# An antibody Fv against a carboxypeptidase regulatory-like domain

The surface covered by this antibody Fv combined β-strands and loops, with exposed hydrophobic side chains lying among polar groups. It belonged to a carboxypeptidase regulatory-like domain-containing protein from Xanthomonadales. All structures and binding outcomes described here were computed, and none was measured.

Target sequence: MLHRRRLATLLLCSVLGAGSAHAQSSTLIGTTSDASTHEPLAGVRMTARGANGGTPTTVATDSSGNYRLTDLAPGTYTLQWDKPGYFTFVRADVQVRPNRTLRVNTELLPMAQSD

Starting design: VH: QVQLVQSGAEVKKPGSSVKVSCKASGGPYGNLAIGWVRQAPGQGLEWVGSVIRVLGTTNYARKFQGRVTITADKSSNIAYMELTSLRFEDTAVYYCARALLKITDFDPDKYYAVMDVWGQGTTVTVSS VL: QSALTQPPSASGSPGQSVTISCTGTYNDVEFSDTVSWYQQHAGKVPKLMIFEVNKRASGVPDRFSGSKSGNTASLTVSGLQAEDEADYYCSSSDPNTGTTVFGGGTKLTVL

Folding the sequences together gives this model.
């Protein structure tokens, strides 16, 4: 799968049927927080799997609960969030458009009060 | 908070079918996965099956394979359980429940479920 | 027949501790870390009490605890109270097939 860079434009050259395309680069960003406390969650693994197959791409949230996944090809994705101590959250049918940044914020439900 | 509201009681004849609905409201986890459990009069809990709506996965107890269909409406927060070729022993209260999942990868066969929020139950009586 | 075996009944006096067992067979429903316990009062819907063997669901008192040893899980109710009189079901999920089974249930009587 060709990951898209933060290129602003797909350029087509129309010289006698010849075309050129810019690499398309789409980005997913968002925050992940605890559904009960609303505090940001670090170390949450977000996995993006394209409907057309290929290797899933995984990133983790930072200390402020933010994640950023760059160089995505356009298409339909299933997104999955995982963290120890939290139930899995999944969002299907996420449409990633060419050369766009999409924000998907989530809250994860804690499995138990562990202390 | 998440609430599950089920359709009303049904009286059915042997050999017919029943379709019970379960509407989830009050949060995003309520629409991810729904489990179905029944309880015949004076008997214990019996798992019927489940749907993981976002993954398109259904699983049925072996006992019900071929007679049960569990679905979720794409345009609403409603799941359905349909049981066909009804018998007298299918008389039971049918519960839906929110299934919270732990999935270790995108393999829909690698999860476990916890049913923490239950619907009020739908009584299905099969009689002639 | 359930693949999880529970005693059909258990009893205790107020203030005592009662343990309810749940034993898996050596088949497709072998015990894992996915054991849950559900409480059901007569005429009421089931309520999740314990999951992942020993984790209490929200709002469940400390006097309910769970454990597992080998192929047997246990629910212990300490400081038994009258409102603990109910049916108790263990449950296990098979992560490889996505299926769930329940034990046959235990009627707990408070004497």
């Amino acid at each position: 799968m060709l990951h898209r860079r933060r290129l602003a434009t797909l350029l087509l050259c129309s010289v006698l049927g010849a075309g050129s395309a810019h690499a398309q680069s789409s980005t997913l960003i968002g925050t992940t927080s605890d559904a009960s406390t609303h505090e940001p969650l670090a170390g949450v693994r977000m996995t993006a799997r394209g409907a057309n197959g290929g290797t899933p791409t995984t990133v983790a949230t930072d200390s402020s609960g933010n994640y950023r996944l760059t160089d995505l090809a356009p298409g339909t994705y299933t997104l999955q969030w995982d963290k120890p101590g939290y139930f899995t959250f999944v969002r299907a049918d996420v449409q990633v458009r060419p050369n766009r940044t999409l924000r998907v914020n989530t809250e994860l439900l804690p499995m138990a009060q562990s202390d | 908070q998440v609430q599950l509201v089920q359709s009303g009681a049904e009286v059915k004849k042997p050999g017919s079918s029943v379709k019970v609905s379960c509407k989830a409201s009050g949060g995003p986890y309520g629409n991810l996965a729904i489990g179905w459990v029944r309880q015949a009069p004076g008997q214990g809990l019996e798992w019927v099956g489940s749907v993981i709506r976002v993954l398109g996965t259904t699983n049925y107890a072996r006992k019900f394979q071929g007679r049960v269909t569990i679905t979720a409406d794409k345009s609403s927060n409603i799941a359905y359980m349909e049981l066909t070729s009804l018998r007298f022993e299918d008389t039971a209260v049918y519960y839906c429940a929110r299934a919270l999942l732990k999935i270790t990868d995108f393999d829909p066969d690698k999860y476990y479920a916890v049913m923490d929020v239950w619907g009020q139950g739908t009584t299905v009586t099969v009689s002639s | 027949q359930s693949a999880l075996t529970q005693p059909p009944s258990a009893s205790g006096s107020p203030g005592q501790s009662v343990t309810i067992s749940c034993t898996g067979t050596y088949n497709d429903v072998e015990f894992s870390d996915t054991v849950s316990w559900y409480q059901q009062h007569a005429g009421k819907v089931p309520k999740l009490m314990i999951f992942e063997v020993n984790k209490r669901a929200s709002g469940v008192p400390d006097r309910f605890s769970g454990s597992k040893s080998g192929n047997t899980a246990s629910l212990t109710v300490s400081g038994l109270q009258a409102e603990d009189e109910a049916d108790y079901y263990c449950s296990s999920s098979d992560p490889n097939t996505g299926t769930t089974v329940f034990g046959g249930g235990t009627k707990l009587t408070v004497l």

Binder residues are marked HC (heavy chain) or LC (light chain) and numbered sequentially along each chain, without an antibody numbering scheme. Residues with no chain mark belong to the target.

In the starting model, HC Pro28, Tyr29 and Leu32, all in CDR-H1, gathered around target Phe89, and HC Val54 of CDR-H2 rested against Val90. From CDR-H3, HC Leu100 lay against Phe87 and Leu109, the backbones of HC Leu101 and HC Ile103 hydrogen-bonded to Thr88, and HC Lys102 bonded to the backbone of Lys83 and Tyr86. LC Phe51 met Phe87 and Met111. This design was the first lead, and a script chose the substitutions made on each lead.

## HC arginine 98 to phenylalanine and HC isoleucine 103 to tyrosine

This variant was predicted to bind far more loosely than the current lead. HC Arg98 had only grazed Leu109, while HC Ile103 had touched Thr88 and bonded to it through its backbone. The variant could not be placed reliably on the target. Aromatic rings at the base and middle of CDR-H3 may have distorted the loop, but the effects of the two could not be separated.

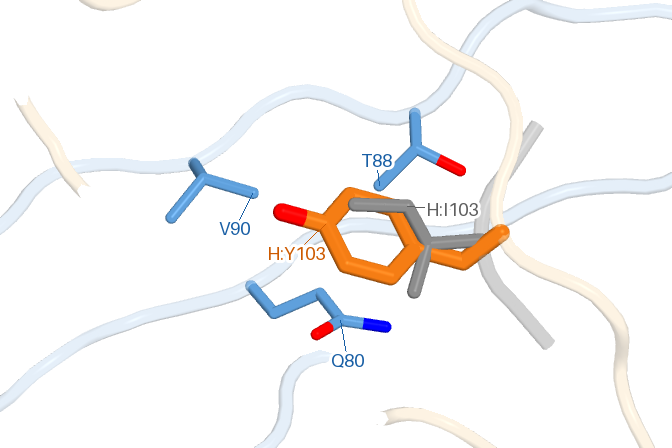
HC isoleucine 103 to tyrosine near target Gln80, Thr88 and Val90, with the old side chain in gray, the new one in orange and the target residues in blue. The close-ups each come from a single predicted structure, whose polar contacts are dashed; a bond that most other predictions lack is treated as absent in the text.

## HC leucine 32 to arginine and LC phenylalanine 51 to tyrosine

Predicted recognition of the target was much poorer than in the current lead. HC Leu32 had lain against Phe89, and LC Phe51, a framework residue, against Phe87 and Met111. No dependable binding mode emerged for the variant. Both substitutions put polar groups at hydrophobic contacts, a plausible cost, although this pair did not show which mattered.

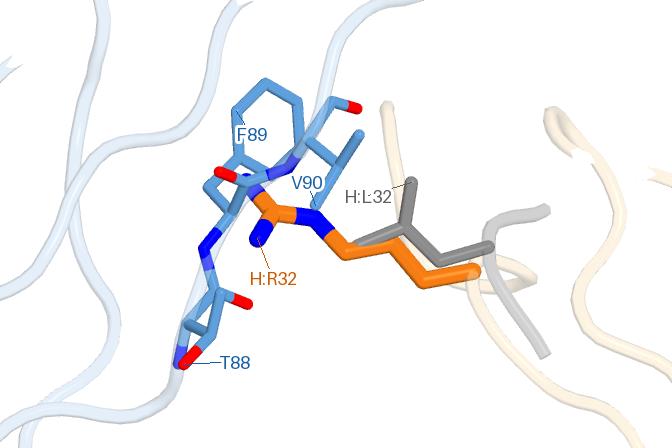
HC leucine 32 to arginine near target Thr88, Phe89 and Val90, with the variant superposed on the earlier design's pose.

## HC leucine 32 to phenylalanine and LC phenylalanine 51 to tyrosine

The modelling suggested that this pair hindered recognition. HC Phe32 did not maintain the leucine's contact with Phe89. LC Tyr51 kept Met111 and bonded to the backbone of Ala112, but left Phe87.

The Fv also shifted. HC Asn31 moved onto Phe89 and bonded to the Val90 backbone, while HC Pro28 and HC Tyr29 came away from Phe89. The new hydrogen bonds apparently did not compensate for dismantling the original cluster.

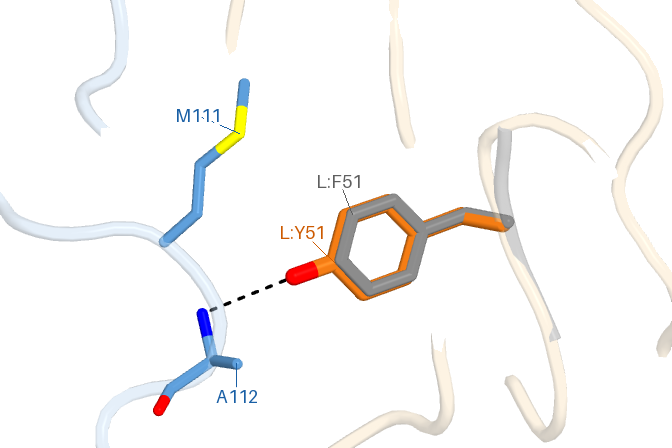
LC phenylalanine 51 to tyrosine near target Met111 and Ala112, with the old binder superposed on the new pose.

## HC leucine 32 to tyrosine and HC leucine 100 to isoleucine

Computed affinity after these substitutions was far lower. The leucines had covered Phe89 and the Phe87–Leu109 pair, respectively, and without them the model settled on no trustworthy arrangement. Tyrosine is bulkier than leucine, and isoleucine branches closer to the backbone, so either could have spoiled a close fit.

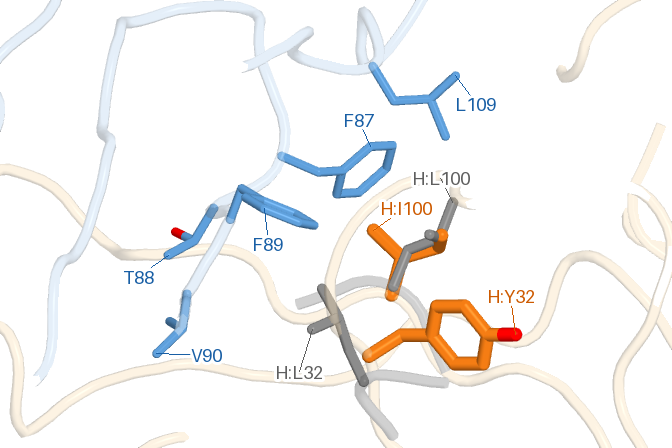
HC leucine 32 to tyrosine and HC leucine 100 to isoleucine near target Phe87, Thr88, Phe89, Val90 and Leu109, with the variant superposed on the earlier design's pose.

## HC leucine 32 to arginine

On its own, this substitution greatly weakened predicted binding. With arginine replacing the leucine beside Phe89, the placement of the Fv again became uncertain. The arginine was therefore enough to produce a loss like that seen when it accompanied LC Tyr51. A long, charged side chain probably fitted badly in this hydrophobic space and was costly to strip of water.

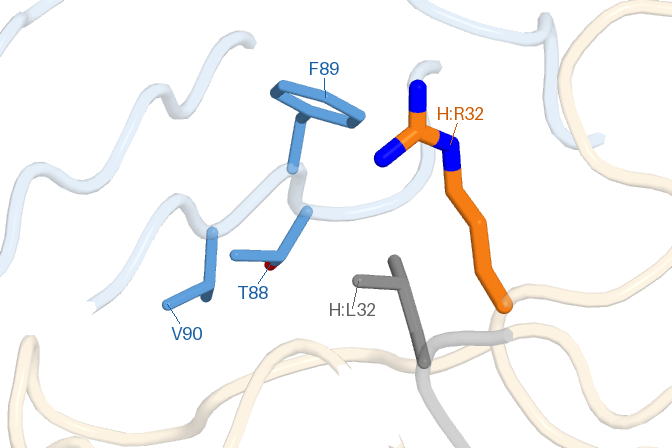
HC leucine 32 to arginine near target Thr88, Phe89 and Val90.

## LC glutamate 30 to glycine and LC serine 32 to alanine

The computed verdict was improved binding, and this variant became the current lead. Neither CDR-L1 position held a lasting contact with the target before or after. The gains appeared in CDR-H3, where HC Asp109 formed a salt bridge with Arg49, HC Tyr111 hydrogen-bonded to Gln80, and HC Ile103 reached Asp82. HC Tyr29 lost Leu108.

Trimming the two side chains, and removing a negative charge, may have let CDR-H3 settle differently. Any such effect was indirect and belonged to the pair.

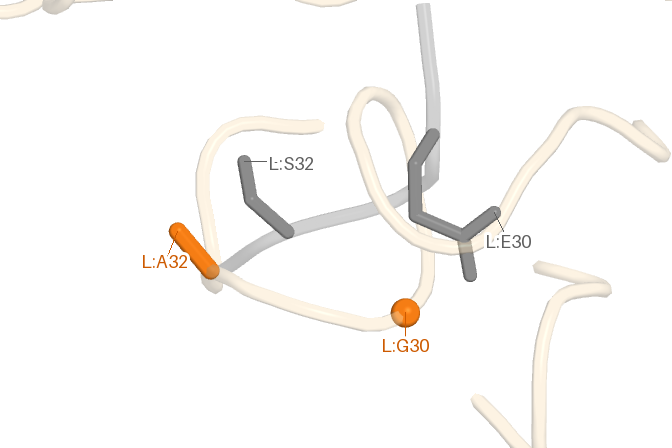
LC glutamate 30 to glycine and LC serine 32 to alanine, with the old binder superposed on the new pose and no target residue near enough to draw.

## HC proline 28 to threonine and HC valine 54 to isoleucine

This variant was likely a far looser binder than the current lead. HC Ile54 kept the valine's contacts with Val90 and Ala92, but HC Thr28 only brushed Phe89, where the proline had rested. HC Tyr29 lost Phe89 and Leu109, and HC Leu32 lost Val90. The losses centred on CDR-H1, suggesting that proline had helped shape that loop, though the larger residue at HC 54 could also have displaced it.

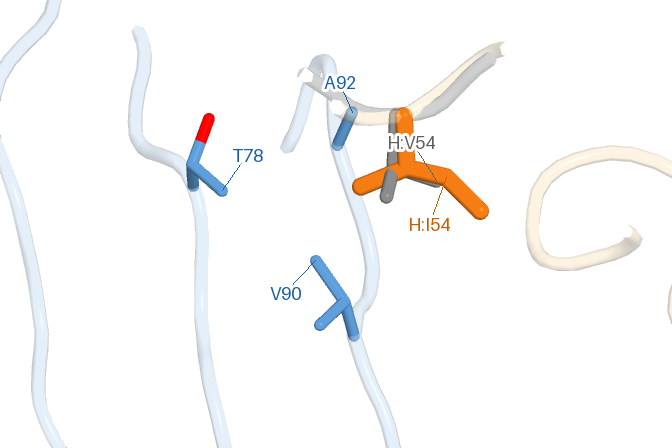
HC valine 54 to isoleucine near target Thr78, Val90 and Ala92.

## HC glycine 30 to alanine

Predicted recognition improved, and the alanine was carried forward in the new lead. Neither residue engaged the target consistently. However, the adjacent HC Tyr29 gained contacts with Phe87 and Leu108, and HC Val54 reached Arg91. Alanine allows fewer backbone conformations than glycine, so it may have steadied CDR-H1 in a shape that presented the tyrosine well.

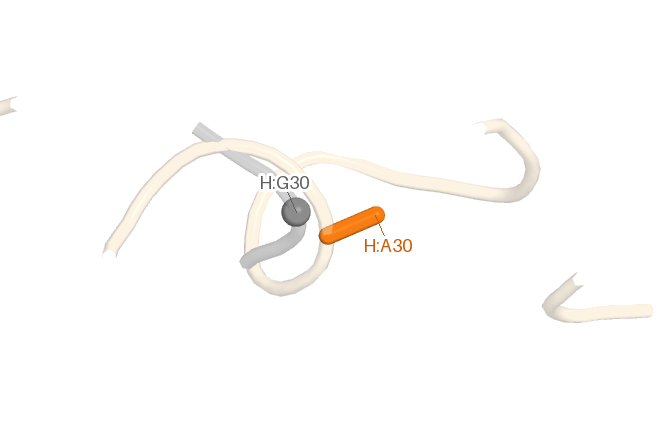
HC glycine 30 to alanine, with no target residue near enough to draw.

## HC leucine 101 to isoleucine

The modelling suggested that this substitution left recognition about the same, and it was not retained. Both residues made the same backbone-to-backbone hydrogen bond with Thr88. Elsewhere, gains such as HC Ile103 touching Gln80 and Thr88 came with losses at Phe87, Arg91 and Ala92. Since this position bound through its main chain, exchanging similar side chains probably mattered little.

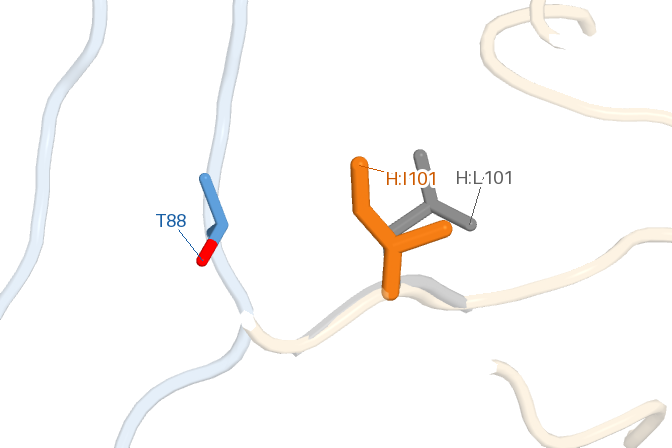
HC leucine 101 to isoleucine beside target Thr88.

## HC lysine 102 to glutamate

Predicted affinity turned out far lower. Glutamate still lay against Met111, but the hydrogen bonds to the backbone of Lys83 and Tyr86 disappeared, and HC Tyr111 lost its contact with Thr88. Lysine's ammonium group can donate hydrogen bonds to backbone carbonyl oxygens. A carboxylate cannot, and would tend to be repelled by them, which probably explains the size of the loss.

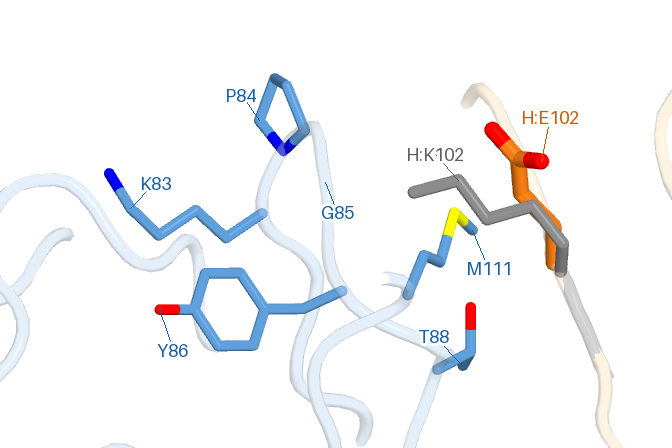
HC lysine 102 to glutamate near target Lys83, Pro84, Gly85, Tyr86, Thr88 and Met111.

## HC isoleucine 103 to proline

The proline sharply weakened modelled binding. Isoleucine had touched Asp82 and made a backbone hydrogen bond to Thr88, whereas proline only skimmed Gln80, Asp82 and Thr88. The neighbouring HC Lys102 also lost its bonds to Lys83 and Tyr86. Proline has no amide hydrogen and restricts the backbone, so it likely both removed a bond and pulled the lysine out of place.

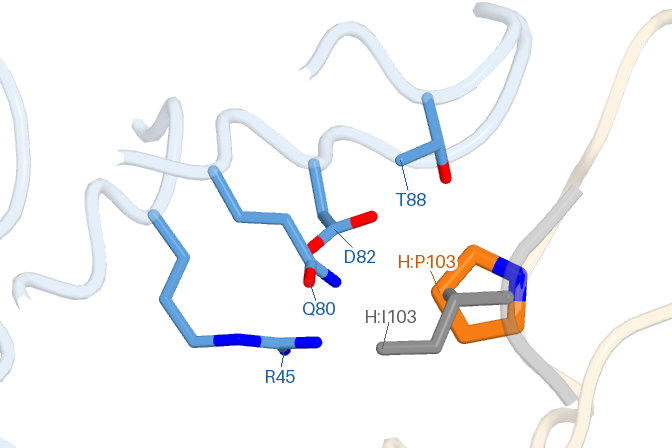
HC isoleucine 103 to proline near target Arg45, Gln80, Asp82 and Thr88.

## HC proline 28 to asparagine

Here the computed verdict was worse binding. Asparagine still touched Phe89, so the contacts did not explain the decline. Proline's rigid, nonpolar ring may simply have suited the loop and its aromatic partner better than a flexible amide.

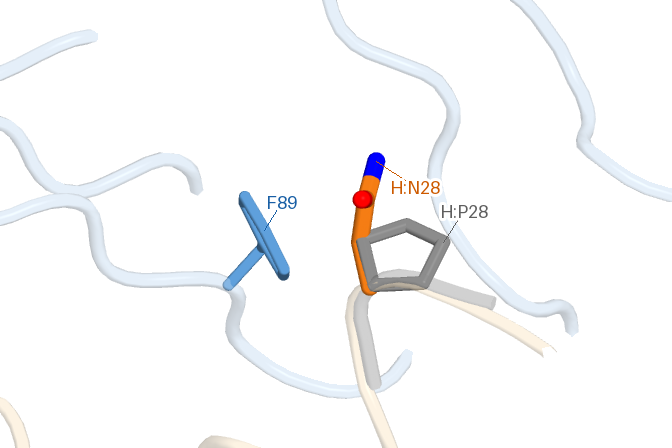
HC proline 28 to asparagine beside target Phe89.

## HC proline 28 to lysine and HC leucine 55 to phenylalanine

This variant was expected to bind more loosely than the current lead. HC Lys28 stayed against Phe89, and HC Phe55 made a fuller contact with Val90 than the leucine had. However, HC Tyr111 lost its hydrogen bond to Gln80, and HC Ile103 exchanged Asp82 for Thr88. The new ring may have crowded CDR-H3, or the missing proline may again have been costly.

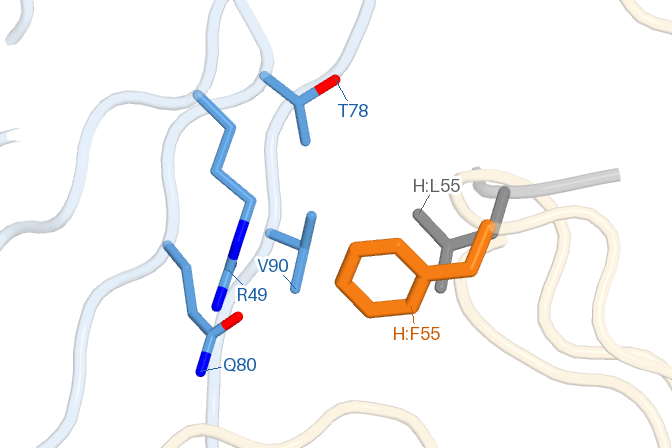
HC leucine 55 to phenylalanine near target Arg49, Thr78, Gln80 and Val90.

## HC leucine 32 to isoleucine

Predicted recognition was about equal to that of the current lead, which stayed in place. Isoleucine preserved the contact with Phe89, while some peripheral contacts were traded for others at Thr88. Set beside the variants carrying arginine, phenylalanine or tyrosine here, this suggested room for an aliphatic side chain of about leucine's size.

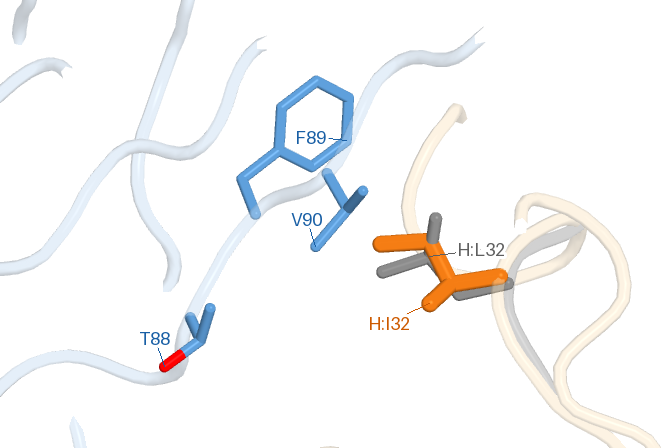
HC leucine 32 to isoleucine near target Thr88, Phe89 and Val90.

## HC lysine 102 to phenylalanine and HC isoleucine 103 to leucine

The modelling indicated that this pair hindered recognition. HC Phe102 kept Met111 and added Phe87, but gave up the lysine's bonds to Lys83 and Tyr86. HC Leu103 still touched Asp82 but lacked the backbone bond to Thr88, and LC Glu52 left Met111. The added hydrophobic contact seemed a poor exchange for the hydrogen bonds, although neither substitution was tested alone.

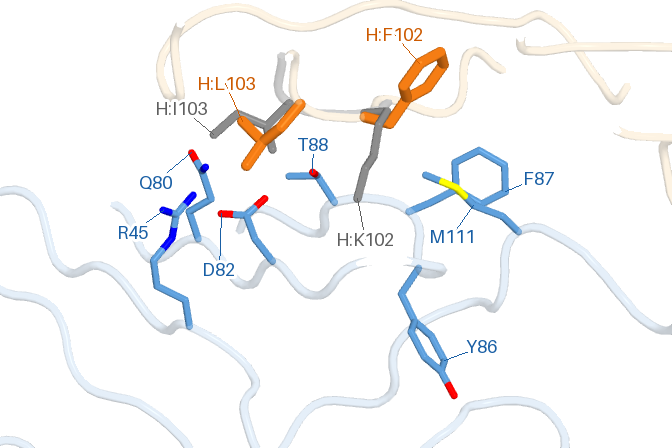
HC lysine 102 to phenylalanine and HC isoleucine 103 to leucine near target Arg45, Gln80, Asp82, Tyr86, Phe87, Thr88 and Met111.

## HC alanine 113 to leucine and LC serine 93 to tyrosine

Computed affinity was higher, and both substitutions passed into the new lead. These CDR-H3 and CDR-L3 positions had no persistent target contact in either form. HC Tyr29 moved its hydrogen bond from the backbone of Phe87 to that of Glu107 and stopped touching Phe87 and Leu108. This rearrangement did not clearly account for the gain. The larger side chains may have filled space within the Fv and braced CDR-H3.

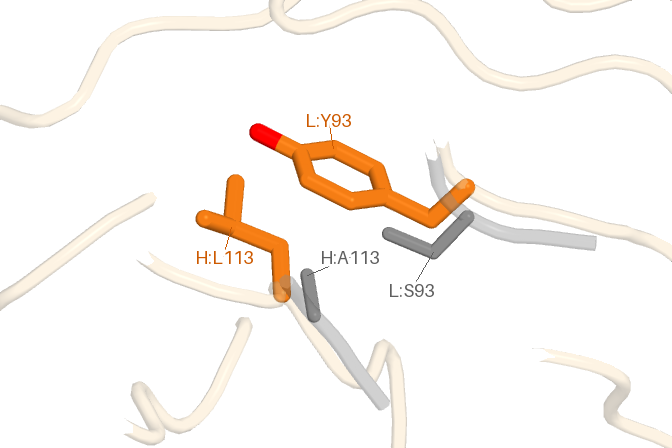
HC alanine 113 to leucine and LC serine 93 to tyrosine, with no target residue near enough to draw.

## LC phenylalanine 51 to alanine and LC asparagine 54 to glutamine

These substitutions weakened predicted binding. LC Phe51 had covered Phe87, Met111 and Ala112, and alanine maintained none of those contacts. LC 54, in CDR-L2, stayed clear of the target with either residue. Loss of the ring was the likelier cause, though it was not isolated.

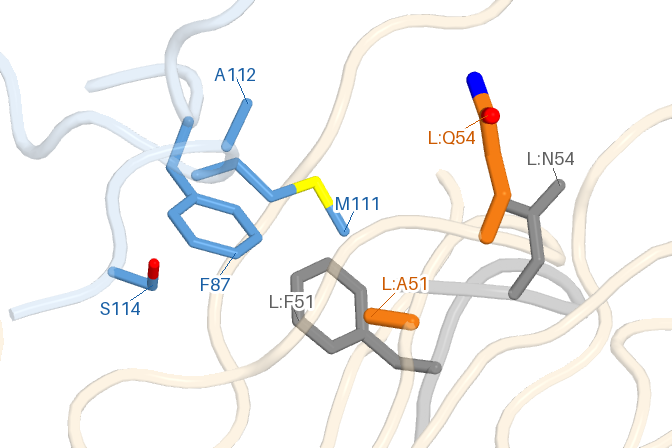
LC phenylalanine 51 to alanine and LC asparagine 54 to glutamine, shown with target Phe87, Met111, Ala112 and Ser114.

## The final design

The best design overall carried HC glycine 30 to alanine, HC alanine 113 to leucine, LC glutamate 30 to glycine, LC serine 32 to alanine and LC serine 93 to tyrosine. It was predicted to bind far better than the start, with a confidently modelled interface.

Final design: VH: QVQLVQSGAEVKKPGSSVKVSCKASGGPYANLAIGWVRQAPGQGLEWVGSVIRVLGTTNYARKFQGRVTITADKSSNIAYMELTSLRFEDTAVYYCARALLKITDFDPDKYYLVMDVWGQGTTVTVSS VL: QSALTQPPSASGSPGQSVTISCTGTYNDVGFADTVSWYQQHAGKVPKLMIFEVNKRASGVPDRFSGSKSGNTASLTVSGLQAEDEADYYCSSYDPNTGTTVFGGGTKLTVL

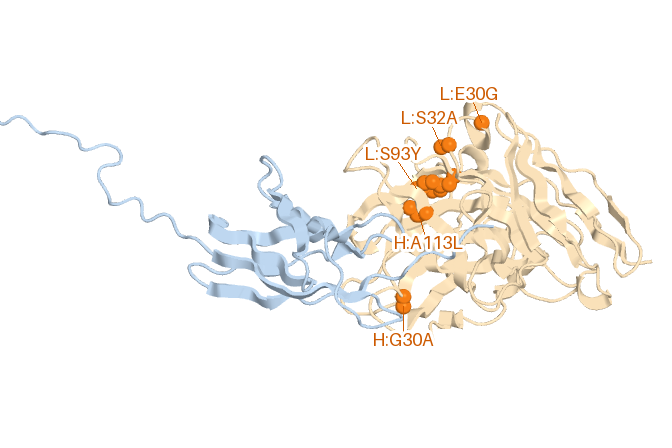
The whole final complex, with the target in pale blue, the binder in pale orange and the side chains that differ from the start as orange spheres.

## What this target wants from a binder

The predictions favored nonpolar cover for the target's exposed hydrophobic residues. Phe89 was best served by proline at HC 28, tyrosine at HC 29 and leucine or isoleucine at HC 32. The patch formed by Phe87, Leu109 and Met111 was covered by HC Leu100, HC Val114 and the ring of LC Phe51, while HC Val54 met Val90.

They also favored a lysine at HC 102 to bond with the backbone of Lys83 and Tyr86, flanked by residues at HC 101 and HC 103 whose backbones could bond to Thr88. In the final model, further polar contacts joined HC Asp109 to Arg49, HC Tyr111 to Gln80 and LC Arg56 to Asp115, though none was tested directly.

The predictions argued against arginine at HC 32, glutamate at HC 102, proline at HC 103 and replacing HC Pro28. Aromatics at HC 32 and changes to LC Phe51 also fared poorly, but were only tried in pairs. Every predicted gain came from positions that did not themselves engage the target, which favors keeping the contact residues and adjusting those that may support their loops.